# Tuning a nanobody against an HTH iclR-type domain-containing protein

The target was an HTH iclR-type domain-containing protein from Burkholderiales.

Target sequence: MADEKAQSEPTGEIDPAIVDVLLVLGQAGIEAAGGPWSLARIAKRAQLPMSVLRRVLTQLESAGLAEVSIEENGRGHASLTPEGAALAAQWFSDPA

Starting nanobody, numbered sequentially along the chain: QVQLVESGGGLVQAGGSLTLSCVASGRTFRYYTMGWFRQAPGKEREFVAAISKSGRSTNYADSVKGRFTISRDDAKNTVYLQMNSLKPEETAVYYCAAGVRDPGSPSGLRVVYWGQGTQVTVSS

Predicted structure:
């Protein structure tokens, strides 16, 4: 059943969940009111389970693309770093 | 998460026309650059056409310019490929793609999601 892989061939290096989280964080940064979005709000907008979101955010933070603050009670917020914002802007812009 | 479902493929005579459709699921469709690729038996998958998220910018492989037109309708979450003056060598599986802008690639598109493909057969 190699057809499944060929039909949905990944780009090889980026998990689609990472792309969707970067998109949502970019939208959060454009909405200037209210400060960083909560993890719950990000998960809802990205339509991802919280466990997947936390894994992706760990990867993004390790890569210097996002900043995450998580309190002892598990509540947290996330936003893009300047480097993450630049990547999101490039990825989701219209071509010149 | 985005799922892409192509339709409209089939058998067509050389010189004929065919319209492919790709319906996307998911809330984020409108933010992606969309494209079409094709793969003939024994060949690598090749770029056909791409359209920016706004629909204002399009890009085509040289072999299809002037004959193929890509368009998108965000209200229907659908991207189209109108193919005119079809040639037998355009027989292939055609794939819908969603991705991010990548100016460094020939297509300008780095694919994140692929559809399952739809067969187009152009007979002599």
């Amino acid at each position: 059943m190699a057809d499944e892989k060929a039909q949905s061939e990944p780009t090889g290096e980026i998990d689609p969940a990472i792309v969707d989280v970067l998109l949502v964080l970019g939208q959060a940064g454009i909405e200037a009111a209210g400060g960083p979005w909560s993890l719950a709000r990000i998960a809802k907008r990205a339509q991802l389970p919280m466990s997947v979101l936390r894994r992706v955010l760990t990867q993004l933070e390790s890569a210097g693309l996002a900043e995450v603050s998580i309190e002892e009670n598990g509540r947290g917020h996330a936003s893009l770093t300047p480097e993450g914002a630049a990547l999101a802007a490039q990825w989701f812009s219209d071509p010149a | 998460q985005v799922q892409l479902v192509e339709s409209g493929g089939g058998l067509v005579q050389a010189g004929g026309s065919l319209t492919l459709s790709c319906v996307a699921s998911g809330r984020t469709f409108r933010y992606y650059t969309m494209g079409w690729f094709r793969q003939a038996p024994g060949k690598e998958r090749e770029f056909v056409a791409a359209i920016s998220k706004s629909g204002r910018s399009t890009n085509y492989a040289d072999s299809v310019k002037g004959r193929f037109t890509i368009s998108r309708d965000d209200a229907k979450n659908t991207v189209y490929l109108q193919m005119n003056s079809l040639k037998p060598e355009e027989t292939a599986v055609y794939y819908c793609a969603a991705g991010v802008r990548d100016p460094g690639s020939p297509s300008g598109l780095r694919v994140v999601y692929w559809g399952q493909g739809t067969q187009v057969t152009v007979s002599s």

All structures and binding changes here came from a model's predictions for each variant, not from measurements.

## Step 1

The nanobody's changes were serine 52 to asparagine in CDR2 and tyrosine 113 to valine in CDR3. Ser52 had hydrogen-bonded to target Asp94 and touched Pro95, while Tyr113 had met target Pro16 and hydrogen-bonded to Asp20.

The calculation was essentially indifferent, so the starting design remained the current lead. Asn52 kept the Asp94 bond, and Val113 kept only Pro16. Binder Thr28 picked up a bond to Asp20, perhaps compensating.

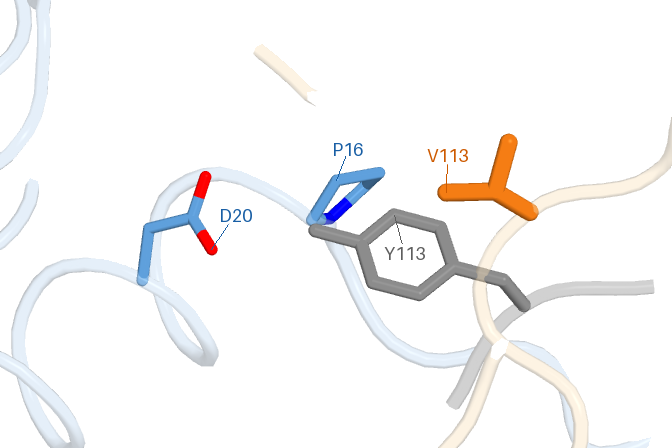
Tyrosine 113 to valine near target Pro16 and Asp20, with the old side chain gray, the new one orange and target residues blue. These views use one predicted model apiece and draw its polar contacts as dashes; the text goes by what most predictions agree on, which may be fewer bonds.

## Step 2

Threonine 33 to valine in CDR1 accompanied lysine 53 to serine in CDR2. Thr33 had no lasting contact, whereas Lys53 had packed and hydrogen-bonded against target Phe92 and Asp94.

The pair was favored by the calculation and was carried forward in the current lead. Val33 stayed off the target and Ser53 only grazed Asp94, but the nanobody shifted, gaining hydrogen bonds to target Gln47 and Asp20. A smaller residue 53 may have allowed better seating, though neither change was tested alone.

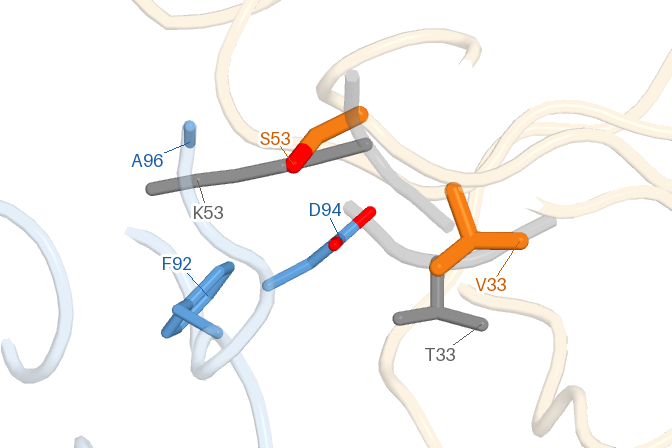
Lysine 53 to serine and threonine 33 to valine, with target Phe92, Asp94 and Ala96.

## Step 3

This step changed serine 52 to histidine, valine 100 to tryptophan and valine 112 to lysine. Ser52 had bonded to target Asp94; in CDR3, Val100 had rested on target Trp91 and Phe92, and Val112 on Pro16 and Val19.

The variant was far less likely to bind, by the model, which found no reliable placement. Extra bulk and a charge on this hydrophobic surface were plausible causes.

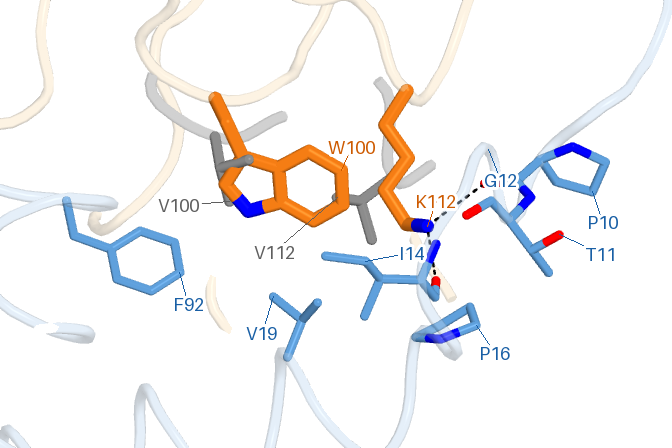
Valine 112 to lysine and valine 100 to tryptophan near target Ile14, Pro16, Val19 and Phe92.

## Step 4

CDR1 received tyrosine 31 to proline and tyrosine 32 to serine. Tyr31 had lain against target Leu23 and Gln27; Tyr32 had covered target Val19 and Phe92 while hydrogen-bonding to Asp20.

These changes were expected to hurt badly. No dependable complex emerged, perhaps because serine could not replace the ring's packing or proline distorted the loop.

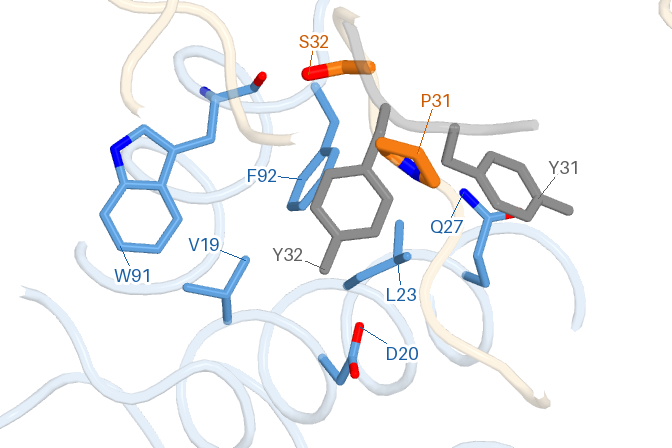
Tyrosine 32 to serine and tyrosine 31 to proline, overlaid on the earlier pose near target Val19, Asp20, Leu23 and Phe92.

## Step 5

Next came serine 54 to histidine, arginine 56 to valine and arginine 110 to lysine. Ser54 had hydrogen-bonded to target Asp94, Arg56 had no persistent partner, and Arg110 had touched target Ile14 and bonded to the Gly12 backbone.

The calculation disfavored the set. His54 merely leaned on Asp94, Lys110 kept only Ile14, and Val56 stayed clear. The missing hydrogen bonds may have been the cost.

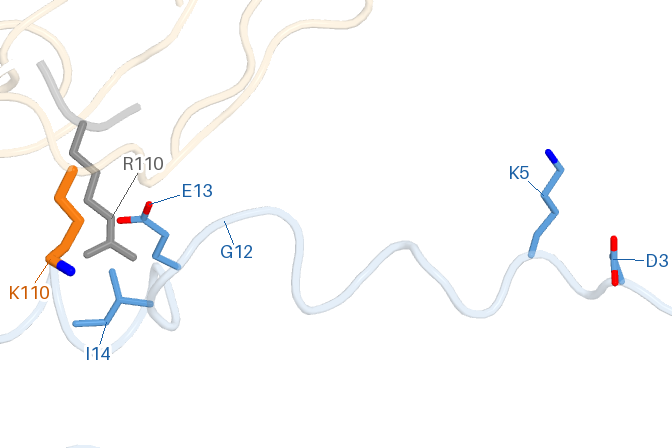
Arginine 110 to lysine beside target Gly12, Glu13 and Ile14.

## Step 6

Tyrosine 32 to asparagine was paired with valine 100 to proline. Between them, the old residues had covered target Val19, Trp91 and Phe92, with Tyr32 also bonding to Asp20.

Binding became much less likely, by the model, and the docking was uncertain. Both changes probably disturbed the same nonpolar patch.

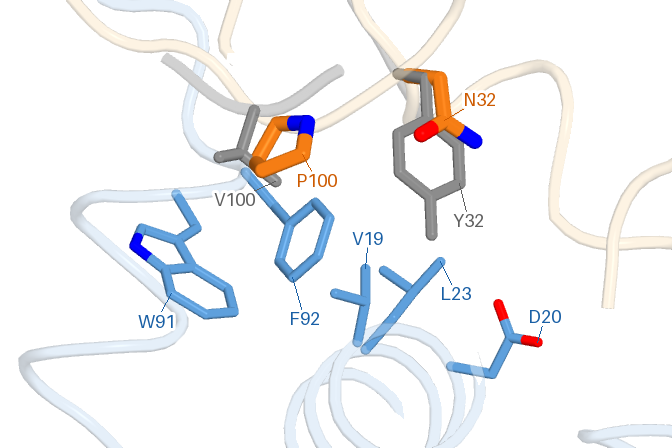
Valine 100 to proline and tyrosine 32 to asparagine near target Val19, Asp20, Trp91 and Phe92.

## Step 7

The changes were tyrosine 31 to leucine, valine 100 to glycine and valine 111 to methionine. Tyr31 had contacted target Leu23 and Gln27, Val100 the target's Trp91 and Phe92, and Val111 nothing consistently.

This combination was strongly disfavored by the calculation and yielded no trustworthy pose. Glycine, lacking a side chain, may have left a gap beside the target's aromatic rings.

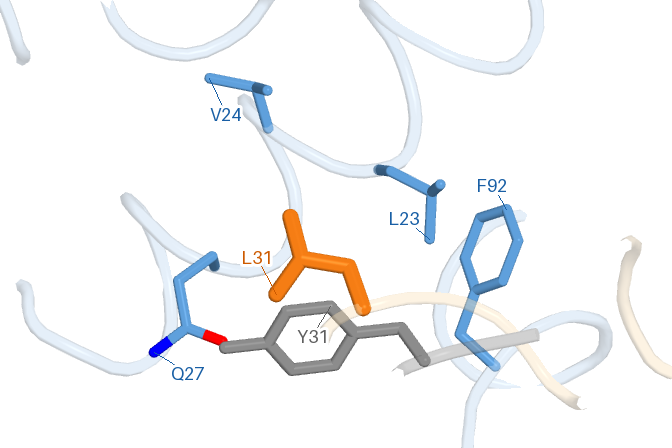
Tyrosine 31 to leucine near target Leu23, Val24, Gln27 and Phe92.

## Step 8

Serine 53 to arginine came with tyrosine 113 to glutamate. Ser53 had only brushed target Asp94; Tyr113 had engaged target Pro16 and Asp20.

The pair was expected to hurt. Arg53 bonded to the target's Phe92 backbone, but Glu113 scarcely reached Pro16, and the shifted nanobody lost bonds to Asp20 and Gln47. Glutamate may have been repelled by the acidic Asp20.

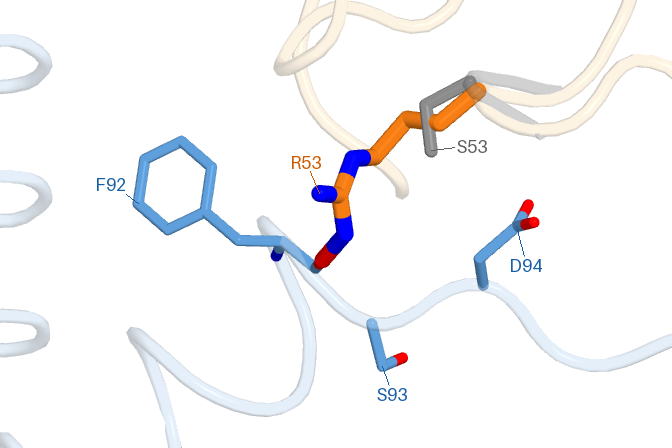
Serine 53 to arginine near target Phe92, Ser93 and Asp94, with the old binder overlaid on the new pose.

## Step 9

This step tried arginine 27 to tyrosine, arginine 101 to glutamate and tyrosine 113 to leucine. Arg27, in CDR1, had held target Gln47 near the like-charged Arg45. Arg101, in CDR3, had packed on target Trp91 and bonded to the Gln90 and Trp91 backbones. Tyr113 had met target Pro16 and Asp20.

The result was less likely to bind, by the model. The pose moved, Tyr27 settled on Arg45, and Leu113 retained only Pro16. Glu101 kept Trp91 but lost Gln90, probably because glutamate cannot donate a side-chain hydrogen bond to a backbone carbonyl.

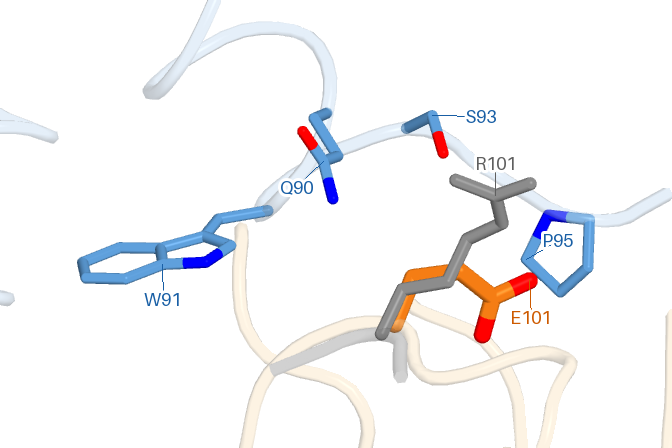
Arginine 101 to glutamate near target Gln90, Trp91, Ser93 and Pro95.

## Step 10

Tyrosine 32 to methionine joined serine 52 to aspartate and arginine 101 to glycine. Tyr32 had engaged target Val19, Asp20 and Phe92, Ser52 target Asp94, and Arg101 target Gln90 and Trp91.

The calculation disfavored this heavily, leaving the pose unresolved. Besides removing large contacting side chains, the changes likely set a negative charge against Asp94.

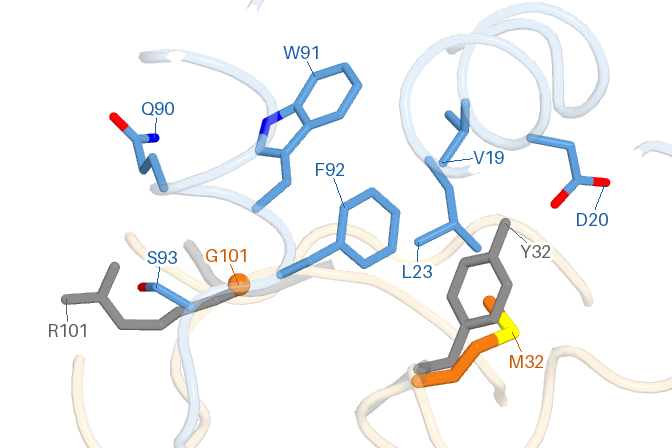
Arginine 101 to glycine and tyrosine 32 to methionine, overlaid on the earlier pose near target Val19, Asp20, Gln90 and Trp91.

## Step 11

The nanobody took tyrosine 31 to arginine, arginine 101 to phenylalanine and serine 105 to threonine. Tyr31 had touched target Leu23 and Gln27, and Arg101 target Gln90 and Trp91; Ser105 had no regular contact.

Together they were expected to hurt severely, and no convincing complex formed. Phenylalanine could not supply arginine's hydrogen bonding, and a charge may have suited Leu23 poorly.

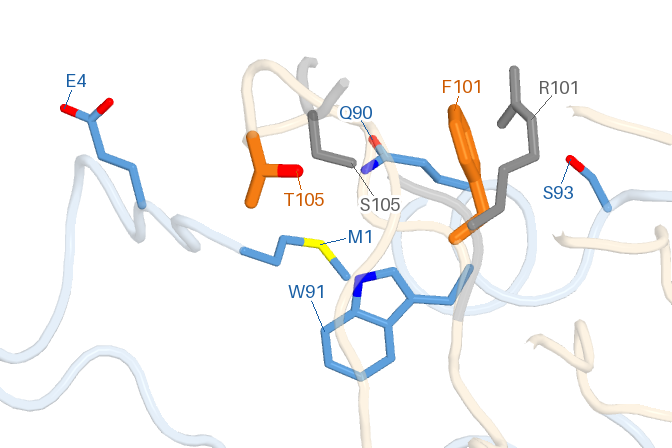
Arginine 101 to phenylalanine and serine 105 to threonine, overlaid on the earlier pose with target Gln90, Trp91 and Ser93.

## Step 12

Serine 54 to phenylalanine was combined with valine 100 to isoleucine. Ser54 had hydrogen-bonded to target Asp94, and Val100 had sat against target Trp91 and Phe92.

The model rated binding less likely. Ile100 preserved its packing, but Phe54 hardly touched Asp94. Although binder Arg56 formed a salt bridge with Asp94 in the shifted pose, this apparently did not offset the lost bonds.

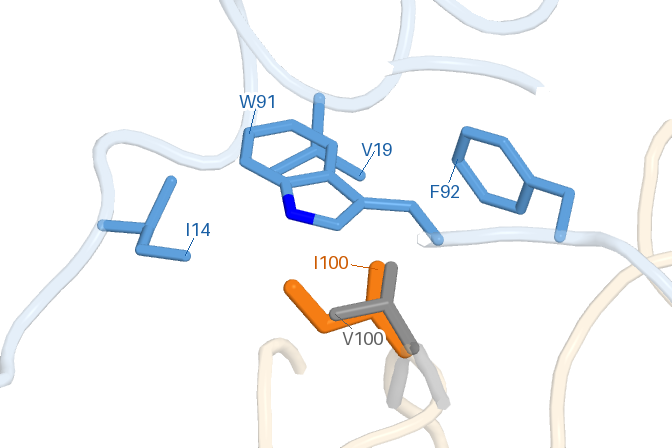
Valine 100 to isoleucine near target Ile14, Val19, Trp91 and Phe92.

## Step 13

Here the changes were arginine 27 to lysine, serine 53 to phenylalanine and valine 100 to alanine. Arg27 had held target Gln47, Ser53 had skimmed target Asp94, and Val100 had met target Trp91 and Phe92.

The set was sharply disfavored by the calculation. Lys27 and Ala100 kept those partners, and Phe53 spread across target Phe92 to Asp94. The pose shifted and binder Ser54 lost its backbone bond to Asp94, but the contacts did not explain so large a drop.

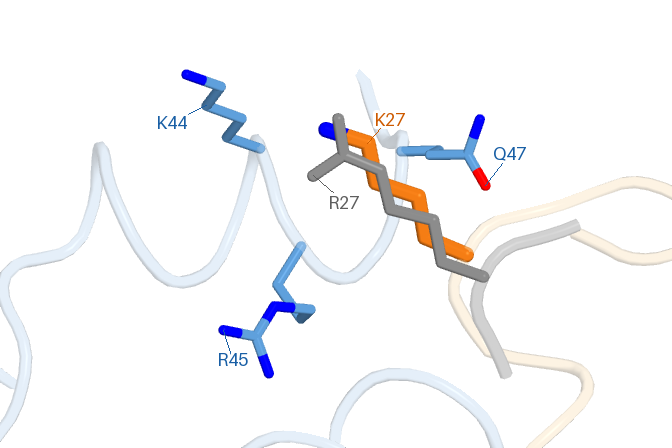
Arginine 27 to lysine near target Lys44, Arg45 and Gln47.

## Step 14

Tyrosine 31 to valine came with serine 53 to tryptophan and, in CDR3, leucine 109 to isoleucine. Tyr31 had packed against target Leu23 and Gln27, Ser53 had grazed target Asp94, and Leu109 had no steady partner.

This variant was far less likely to bind, by the model. Trp53 pressed on Asp94, Val31 left Leu23 and only skimmed target Phe92, and Ile109 stayed free. The bulky tryptophan may have pushed the nanobody out of position.

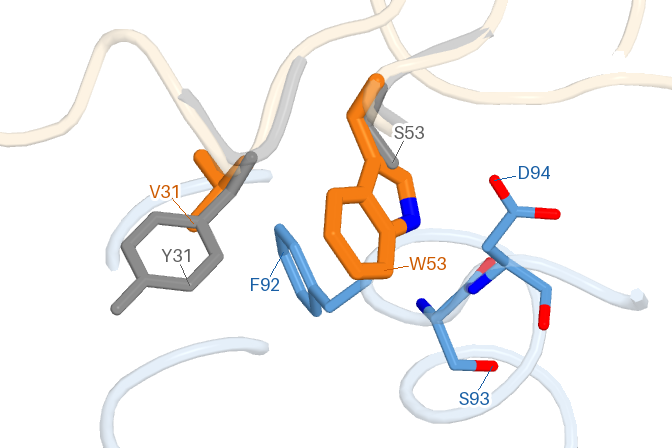
Tyrosine 31 to valine and serine 53 to tryptophan near target Phe92, Ser93 and Asp94, with the old binder overlaid on the new pose.

## Step 15

Tyrosine 31 to valine was tried with serine 54 to arginine and tyrosine 113 to isoleucine. Tyr31 had covered target Leu23 and Gln27, Ser54 had bonded to target Asp94, and Tyr113 had engaged target Pro16 and Asp20.

The changes were expected to help, and all three entered the current lead. Val31 packed on Leu23, Ile113 just reached Pro16, and Arg54 lay against Asp94, keeping the backbone bond. As the pose adjusted, binder Arg56 also engaged Asp94 and Val100 reached target Val19. Positive charge around the aspartate plausibly contributed, though no change was isolated.

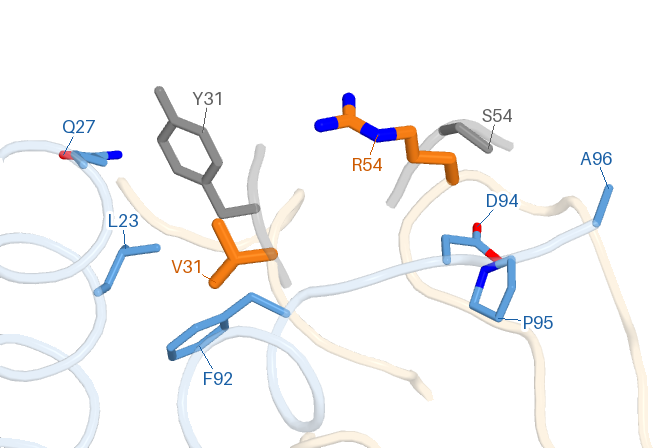
Tyrosine 31 to valine and serine 54 to arginine near target Leu23, Gln27 and Asp94.

## Step 16

Threonine 28 to asparagine in CDR1 accompanied valine 100 to phenylalanine. Thr28 had lightly touched target Asp20, and Val100 now sat against target Val19 and Trp91.

The calculation strongly disfavored the pair and could not place it reliably. As with tryptophan earlier, an aromatic ring may have been too large for position 100.

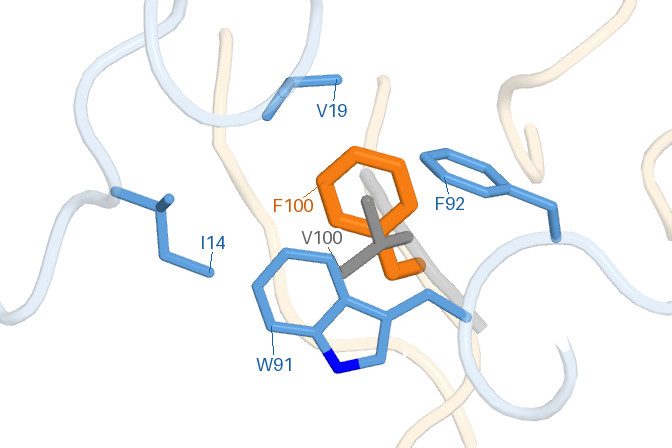
Valine 100 to phenylalanine near target Ile14, Val19, Trp91 and Phe92.

## Step 17

This step made valine 31 to arginine and arginine 56 to phenylalanine. Val31 had touched target Leu23; Arg56 had bonded to the target's Asp94 backbone and packed on Asp94 and Ala96.

The two were expected to hurt greatly. Arg31 still reached Leu23, but Phe56 kept only Ala96. Losing the hold on Asp94 was a likely cause, possibly compounded by a charge beside leucine.

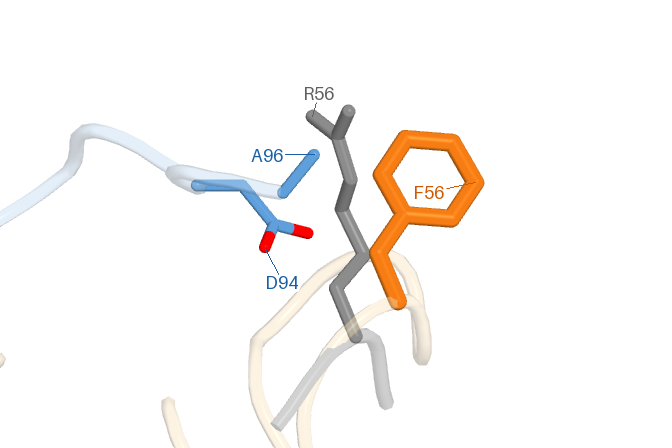
Arginine 56 to phenylalanine near target Asp94 and Ala96.

## Step 18

CDR2 received serine 53 to arginine, glycine 55 to lysine and arginine 56 to histidine. Ser53 had brushed target Ser93 and Asp94, Gly55 had grazed Asp94, and Arg56 had gripped target Asp94 and Ala96.

Binding was less likely, by the model. Arg53 and Lys55 made backbone bonds to Asp94, but His56 nearly let go, and binder Arg101 lost target Gln90 and Pro95. Added positive charge apparently could not replace those contacts.

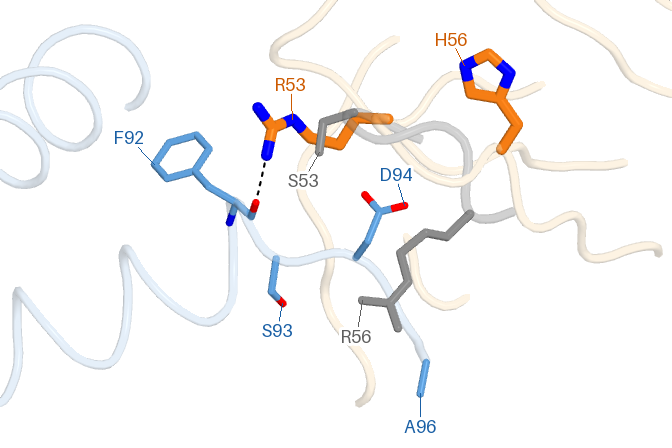
Serine 53 to arginine and arginine 56 to histidine near target Phe92, Ser93, Asp94 and Ala96.

## Step 19

Serine 52 to alanine was paired with arginine 101 to lysine. Ser52 had bonded to target Asp94; Arg101 had hydrogen-bonded to target Gln90, Trp91 and Ser93 and touched Pro95.

The pair was heavily disfavored by the calculation, with no credible docking. Alanine lacked the hydroxyl, and lysine probably could not reproduce arginine's branched hydrogen bonding.

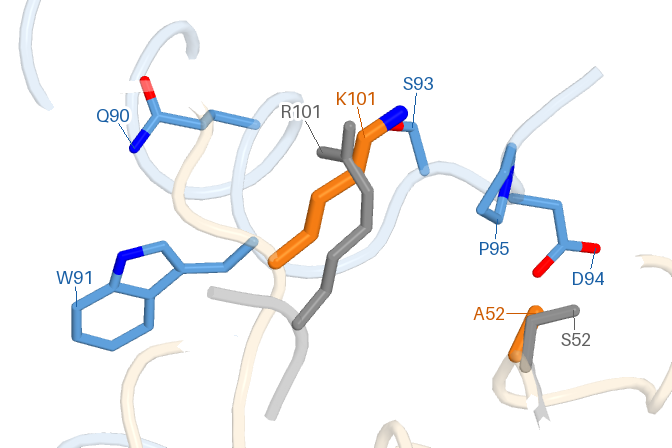
Arginine 101 to lysine and serine 52 to alanine near target Gln90, Trp91, Ser93 and Asp94.

## What the target wanted

The best design came from step 15, carrying Val31, Val33, Ser53, Arg54 and Ile113. It was far more likely to bind than the start, by the model, although its predicted interface was only moderately confident.

Final nanobody: QVQLVESGGGLVQAGGSLTLSCVASGRTFRVYVMGWFRQAPGKEREFVAAISSRGRSTNYADSVKGRFTISRDDAKNTVYLQMNSLKPEETAVYYCAAGVRDPGSPSGLRVVIWGQGTQVTVSS

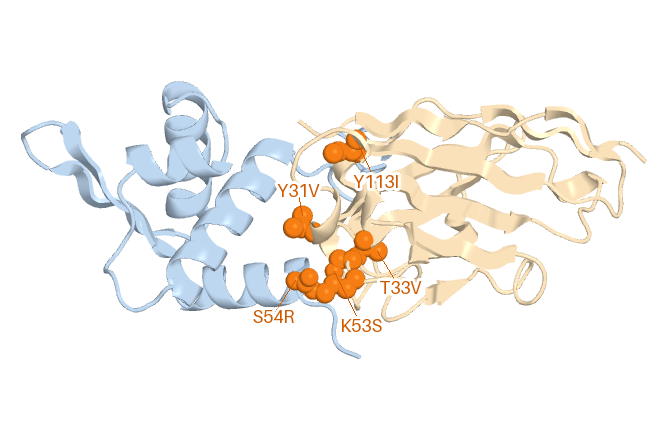
The final complex, with the target pale blue, the binder pale orange and side chains differing from the start as orange spheres.

The predictions favored nonpolar packing on target Ile14, Pro16, Val19, Leu23 and Trp91, supplied by binder Val31, Tyr32, Val100 and Val112. They also favored hydrogen-bond donors along the target's Gln90 to Asp94 stretch: Arg101, a small polar residue at 52, and arginines at 54 and 56. At the edges, binder Arg27 held target Ala46 and Gln47, and Arg110 held Gly12 and Ile14.

Since changes always came in groups, the cautions remained inferences. The calculation disfavored every variant that replaced binder Tyr32, Val100 or Arg101, enlarged Ser53, or put an aromatic ring at 54 or 56. Acidic side chains facing target Asp20 or Asp94 also looked best avoided.